Scientist: The target is the protein-export chaperone SecB: MARAKHASNKQIMIKKEIKAHIQIERIFLTKLEFETKNLRQGFDMKWRPKVGVEMTVSNTEIDDSEYEVSLEVKLDVALGSLDIFTVDVIQSGVFNVEDSPARQSILAAECPTILFPYAREAIDNVVIKATLPAIALAPINFREVVQRAMDENEPTVPRYTKPIVN

The starting nanobody is: EVQLVESGGGLVQPGGSLRLSCAASGYVPRADEIGWYRQAPGKGREFVAAIDRGGGTNYADSVKGRFTISRDNSKNTVYLQMNSLRAEDTAVYYCAATFRVGITLEYWGQGTQVTVSS

Here is the predicted structure of the unmutated complex.
Amino acid sequence: MARAKHASNKQIMIKKEIKAHIQIERIFLTKLEFETKNLRQGFDMKWRPKVGVEMTVSNTEIDDSEYEVSLEVKLDVALGSLDIFTVDVIQSGVFNVEDSPARQSILAAECPTILFPYAREAIDNVVIKATLPAIALAPINFREVVQRAMDENEPTVPRYTKPIVN
Amino acid sequence: EVQLVESGGGLVQPGGSLRLSCAASGYVPRADEIGWYRQAPGKGREFVAAIDRGGGTNYADSVKGRFTISRDNSKNTVYLQMNSLRAEDTAVYYCAATFRVGITLEYWGQGTQVTVSS
Repeated sequence: MARAKHASNKQIMIKKEIKAHIQIERIFLTKLEFETKNLRQGFDMKWRPKVGVEMTVSNTEIDDSEYEVSLEVKLDVALGSLDIFTVDVIQSGVFNVEDSPARQSILAAECPTILFPYAREAIDNVVIKATLPAIALAPINFREVVQRAMDENEPTVPRYTKPIVN
Repeated sequence: EVQLVESGGGLVQPGGSLRLSCAASGYVPRADEIGWYRQAPGKGREFVAAIDRGGGTNYADSVKGRFTISRDNSKNTVYLQMNSLRAEDTAVYYCAATFRVGITLEYWGQGTQVTVSS
């Protein structure tokens, strides 16, 4: 049997720094909810919205090296104290991420980075249907977010909160 | 690397007890919350219990008084003691860790089956 020679080659690869690969199998929308409140009153007001944003990133293994990653974005948009609309979108993707110590970090950072512009477009698409300006969510550095989660053992380093909108 | 590994599931008679364990590794022990969720066949995943970093606990109404969540920091393990089990408790039980770092990061285990049957 030649299996011992193949195991030796694996050990040589393990000693090298290996860059992880991400293959995108599918990107798809799993939830899009858009609900307006007080929209007619809002049409008469100057457009200076207050935008609340909540984001959630998760993943699930669906087969060997195959993961479904989901980015949920919830928006609550108001003018002063007047609620105007909400959006709840889940943008998902199926990714192949090779087995490595970095796999879970990649699923939490690079995968949602790929999904984010799709979620942003889905949000702005429905907002424009209400004849309101696009929200145009600011880009998020998901790698920095994951790194901050990893670095919470350092008590003297300030944590950075990045604005999500504007 | 983040890992959550559940154990302790199995088959038990109504009225019986099980203790689920969730062993956490990597930076998970610093999670803002670690909790248990369950999913019965054909149903959505539902919240069961959670314990936060300060030791505060929260329970779904359907399990209050029967289930107890606890943490052993020396073992980086979260437990769910399930007493007075009923048929409707039959589900796959998942451990999950939540980090709130500007956004919410959720990490999930693979799940452990709990079956309550005569």

Colleague: All the structures and binding outcomes we discuss are computed predictions, and none comes from an experiment.

Scientist: Numbering each chain sequentially, what happens with T98R and F99G in the nanobody's CDR3?

Colleague: Thr98 has no steady target contact, while Phe99 rests against SecB's helical Ala149. Predicted affinity decreases sharply, and no reliable bound arrangement emerges. Losing the ring, loosening the loop with glycine or adding arginine could each contribute. The starting design remains the parent.

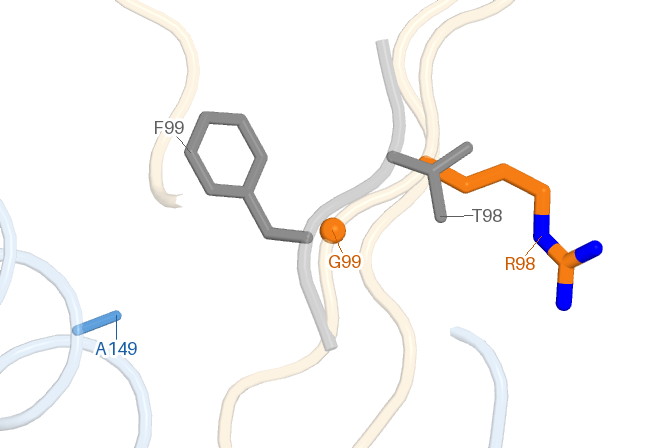
T98R and F99G are shown near SecB's Ala149, with old side chains gray, new ones orange and target residues blue. The close-ups each come from a single predicted structure, whose polar contacts are dashed; the text counts only contacts that most of the models share.

Scientist: What about R53A in CDR2?

Colleague: Arg53 has no lasting contact with SecB. Replacing it decreases predicted affinity and leaves the nanobody's placement uncertain. The contacts don't explain why, and the parent stays.

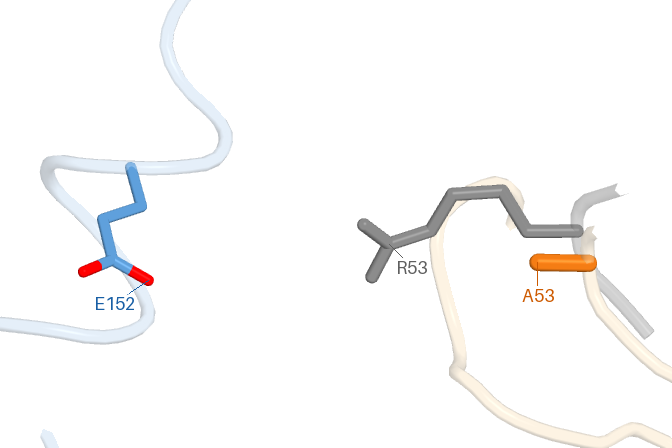
R53A is shown with SecB's Glu152.

Scientist: Suppose we combine P29A, N58E and R100Y, one in each CDR.

Colleague: Pro29 and Asn58 make no steady contact, and Arg100 grazes SecB's Arg159. Predicted affinity increases, making this the new parent. Ala29 and Glu58 remain unengaged, while Tyr100 brushes SecB's Pro158. The nanobody shifts, and its Val101 backbone gains a hydrogen bond to SecB's Arg148. Removing positive charge near target arginines may help, but no change is isolated.

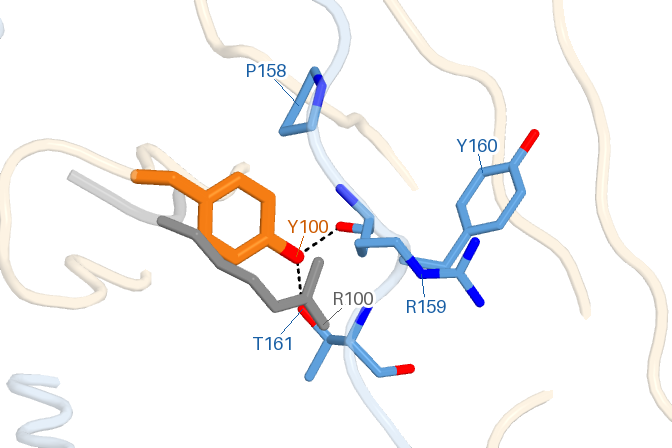
R100Y is shown beside SecB's Pro158 through Thr161.

Scientist: How do Y100I and G102D fare in CDR3?

Colleague: Tyr100 and Gly102 only skim SecB's Pro158 and Arg148, respectively. The pair decreases predicted affinity and is dropped. Ile100 lies against SecB's Arg159, and Asp102 forms a salt bridge with its Arg148. The nanobody moves, gaining contacts with SecB's Gln104, but its Val101 loses that hydrogen bond and its Arg30 loses a salt bridge to SecB's Glu152. The losses may outweigh the gains.

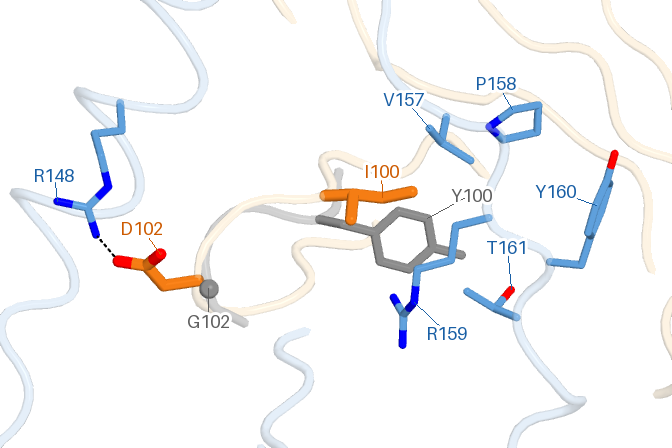
Y100I and G102D are shown with SecB's Arg148 and Val157 through Thr161.

Scientist: And D52Q in CDR2?

Colleague: Asp52 has no steady partner on SecB. Predicted affinity is essentially unchanged, plausibly because glutamine finds none either. The parent keeps aspartate.

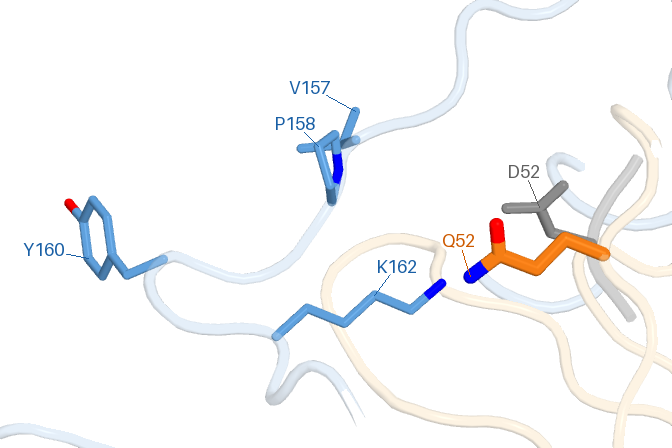
D52Q is shown with SecB's Val157, Pro158, Tyr160 and Lys162.

Scientist: What comes of E58T in CDR2 with T98I and F99G in CDR3?

Colleague: Of the three, only Phe99 consistently touches SecB, at Ala149. There is a large decrease in predicted affinity, with no dependable pose, so the parent stands. Both variants containing F99G fare badly, which casts suspicion on it, but both also replace Thr98.

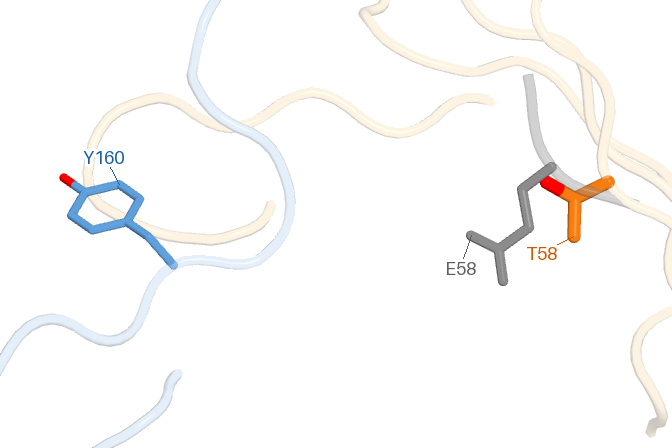
E58T is shown with SecB's Tyr160.

Scientist: Take R53T in CDR2 with Y100K and T104I in CDR3.

Colleague: Arg53 is unengaged, and Tyr100 brushes SecB's Pro158. Thr104 forms backbone hydrogen bonds with Met55 and Val57 in a SecB strand and leans on Thr56 between them. Predicted affinity holds about level, and the parent is retained. Thr53 finds no partner, Lys100 meets SecB's Thr161, and Ile104 keeps the strand contacts while adding SecB's Glu54. Backbone pairing needs no particular side chain, which may explain the tolerance.

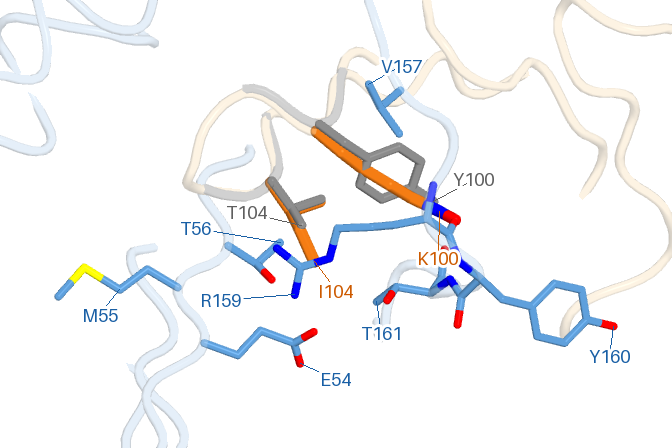
T104I and Y100K are shown with SecB residues including Glu54, Met55, Thr56 and Thr161.

Scientist: What if CDR3 carries T98L and T104S?

Colleague: Thr98 lacks a steady contact, whereas Thr104 pairs with the SecB strand. Predicted affinity decreases, so neither change is kept. Leu98 makes no lasting contact, and Ser104 preserves the pairing. The shifted nanobody gains contacts with SecB's Gln104 and Asn59, but its Phe99 and Leu105 leave SecB's Ala149 and Val146. That lost hydrophobic packing may be the cost, and either change could cause it.

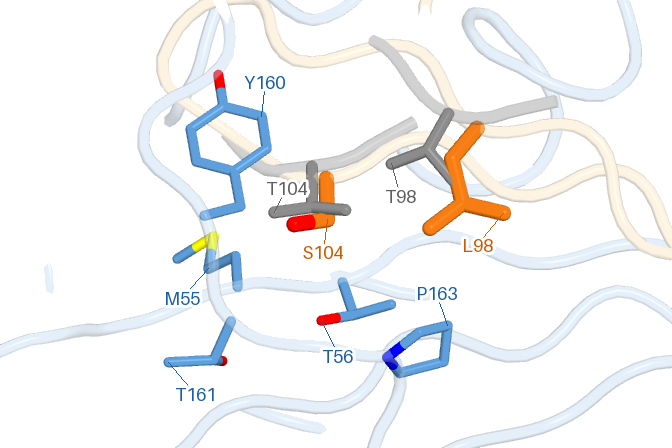
T104S and T98L are shown with SecB's Met55, Thr56, Tyr160, Thr161 and Pro163.

Scientist: How about R53N and G54E in CDR2?

Colleague: Neither Arg53 nor Gly54 steadily touches SecB. This variant increases predicted affinity and becomes the parent. The new residues have no steady contacts either, but the pose adjusts. The nanobody's Glu1 hydrogen-bonds to SecB's Arg103, and its Ser25 and Tyr27 to SecB's Gln104, while packing against the target's Glu152 and Val146 is lost. The benefit seems indirect, perhaps through loop shape or charge.

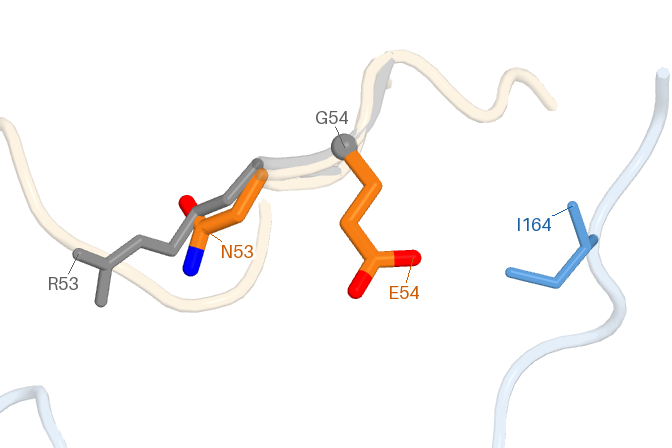
R53N and G54E are shown with SecB's Ile164, the old binder overlaid on the new pose.

Scientist: What do T57W and E58L in CDR2 do alongside T104H?

Colleague: Thr57 and Glu58 have no steady partners, and Thr104 lies along the SecB strand. Predicted affinity stays about the same, as does the choice of parent. Trp57 grazes SecB's Tyr160, Leu58 packs against it, and His104 keeps the pairing and hydrogen-bonds to SecB's Glu54. The nanobody also gains contacts with SecB's Glu152 and Val157 but loses the recently acquired bonds to Arg103 and Gln104, apparently an even trade.

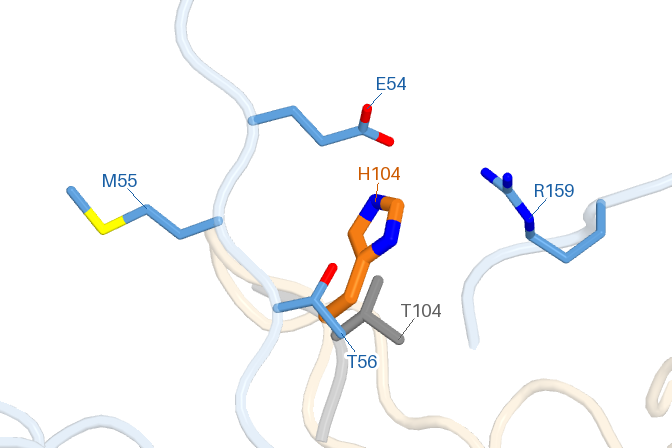
T104H is shown with SecB's Glu54, Met55, Thr56 and Arg159.

Scientist: And I103W by itself in CDR3?

Colleague: Ile103 sits against SecB's Met55, Phe142 and Val145, a hydrophobic patch between strand and helix. Predicted affinity increases, and tryptophan is carried forward. Trp103 keeps those partners and also reaches SecB's Val57 and Ile140, while hydrogen bonds around the target's Arg103 and Gln104 rearrange. The broad ring probably fills this nonpolar groove more completely.

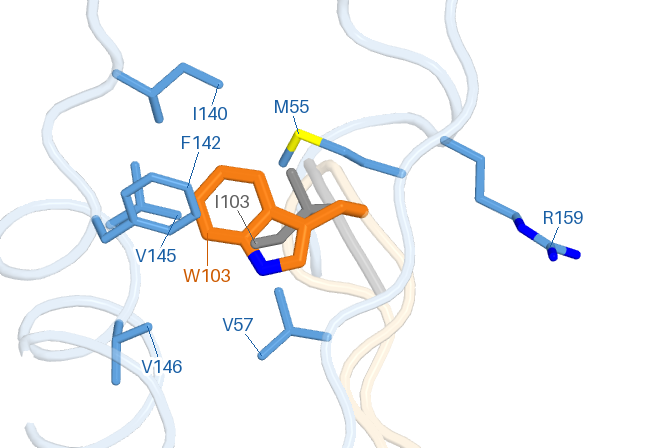
I103W is shown among SecB residues including Met55, Val57, Ile140, Phe142 and Val145.

Scientist: Next door, what does T104Y do?

Colleague: Thr104 pairs with the backbone of SecB's Met55 and Val57 and touches Thr56. With tyrosine, predicted affinity decreases, so threonine stays. Tyr104 preserves those contacts and adds SecB's Glu54. Elsewhere, the nanobody's Tyr100 meets SecB's Val157, and its Val28 stops packing against SecB's Gln104. These contacts offer no clear explanation.

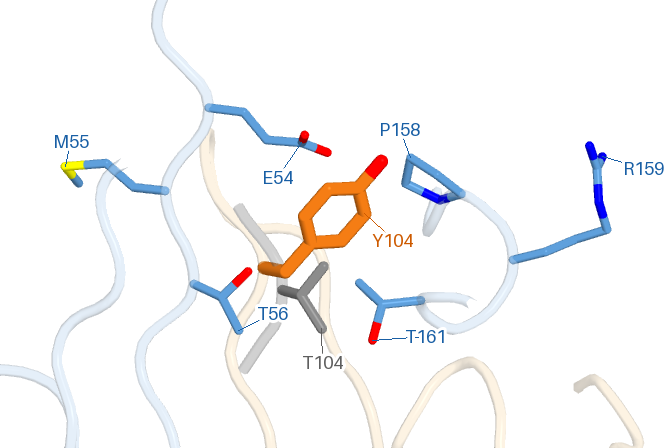
T104Y is shown with SecB residues including Glu54, Met55 and Thr56.

Scientist: Further along CDR3, what about E106R?

Colleague: Glu106 lies against SecB's Thr56 and Ser58 and pairs with the backbone of Val57 and Asn59. Predicted affinity decreases steeply, and the change is discarded. The nanobody adopts a different pose, with Arg106 forming a salt bridge to SecB's Glu54 and pairing with its Met55 and Val57. The reversed charge seems to pull the strands into a less favorable alignment.

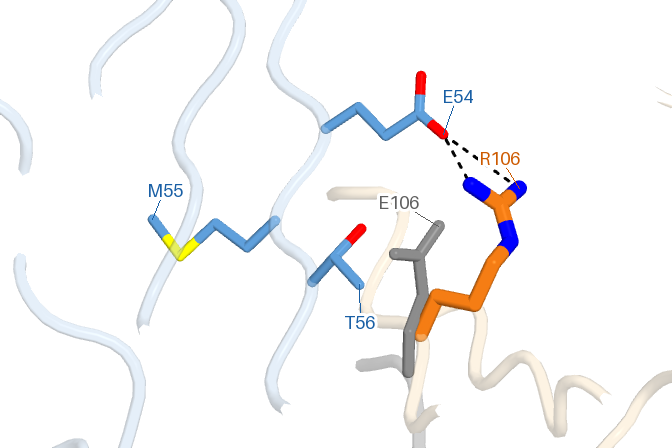
E106R is shown with SecB's Glu54, Met55 and Thr56, the old binder overlaid on the new pose.

Scientist: How does L105Y fare in the same stretch?

Colleague: Leu105 nestles against SecB's Val57 and Ala108. Tyrosine greatly decreases predicted affinity, so the parent keeps leucine. No trustworthy pose is available to inspect, but the ring may be too bulky for that space.

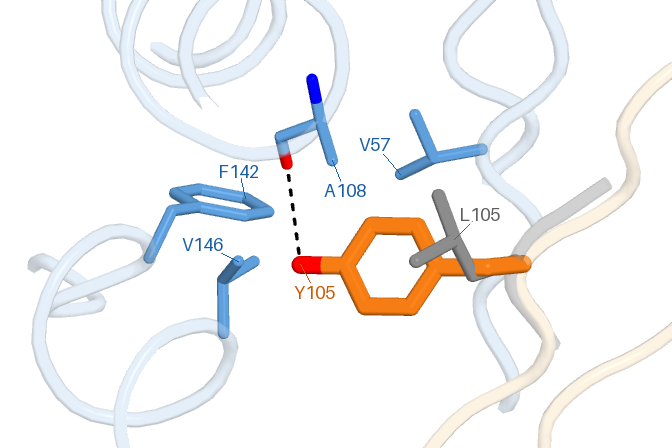
L105Y is shown with SecB's Val57, Ala108, Phe142 and Val146.

Scientist: And L105Q, together with G26K and Y27S in CDR1?

Colleague: Leu105 has those same partners. Gly26 skims SecB's Gln104, while Tyr27 bonds to it through the backbone and rests on SecB's Met150. Predicted affinity is little changed, leaving the parent in place. Lys26 has no steady contact, and Ser27 just brushes the target's Gln104. Gln105 retains leucine's partners and hydrogen-bonds to the backbone of SecB's Val57. As the pose shifts, the nanobody's Ser25 and Val28 lose their bonds to SecB's Gln104, and Trp103 trades SecB's Ile140 for Val146. Flexible glutamine may fit where tyrosine cannot, with its new bond perhaps offsetting the losses.

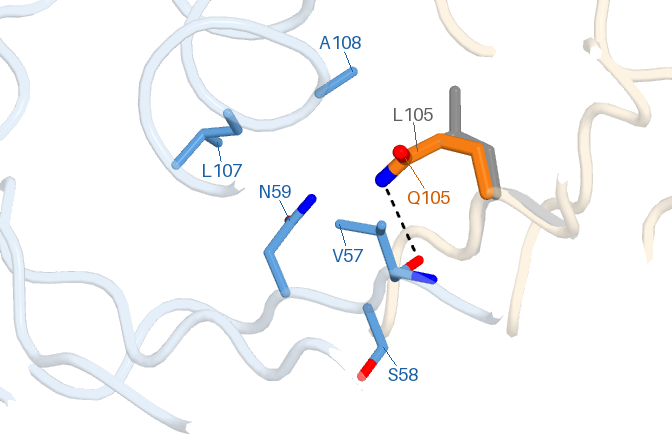
L105Q is shown with SecB's Val57, Ser58, Asn59, Leu107 and Ala108.

Scientist: Which design comes out best overall?

Colleague: The parent carrying P29A, R53N, G54E, N58E, R100Y and I103W. Its predicted affinity is far above the start's, though the modelled interface is only moderately certain. Its sequence is: EVQLVESGGGLVQPGGSLRLSCAASGYVARADEIGWYRQAPGKGREFVAAIDNEGGTEYADSVKGRFTISRDNSKNTVYLQMNSLRAEDTAVYYCAATFYVGWTLEYWGQGTQVTVSS

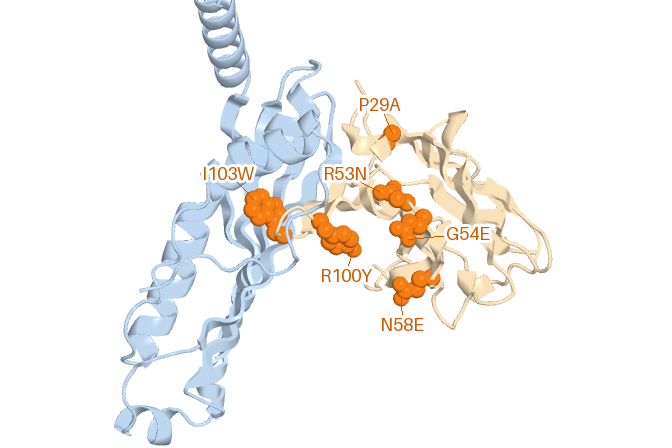
The final complex is shown with SecB pale blue, the nanobody pale orange and side chains that differ from the start as orange spheres.

Scientist: So what does SecB want from a binder?

Colleague: The predictions favor a CDR3 that runs along SecB's strand from Met55 to Asn59, held by backbone bonds from the nanobody's Thr104, Glu106 and framework Trp108. They favor a large hydrophobic side chain at binder position 103, where tryptophan gives the only gain traced to a single change. Position 105 suits a medium-sized residue such as leucine, with glutamine tolerated in combination. Threonine suffices at 104, where variants with isoleucine or histidine only break even. Beyond the strand, the nanobody's Ser25, Tyr27, Val28 and Tyr107 hydrogen-bond to SecB's Gln104, mostly through their backbones.

The predictions argue against tyrosine at binder positions 104 or 105, arginine at 106, alanine at 53, and glycine at 99 combined with a replacement of Thr98. A new salt bridge is not enough either: the modelled binding appears to depend more on keeping the strands aligned and the neighboring hydrophobic groove filled.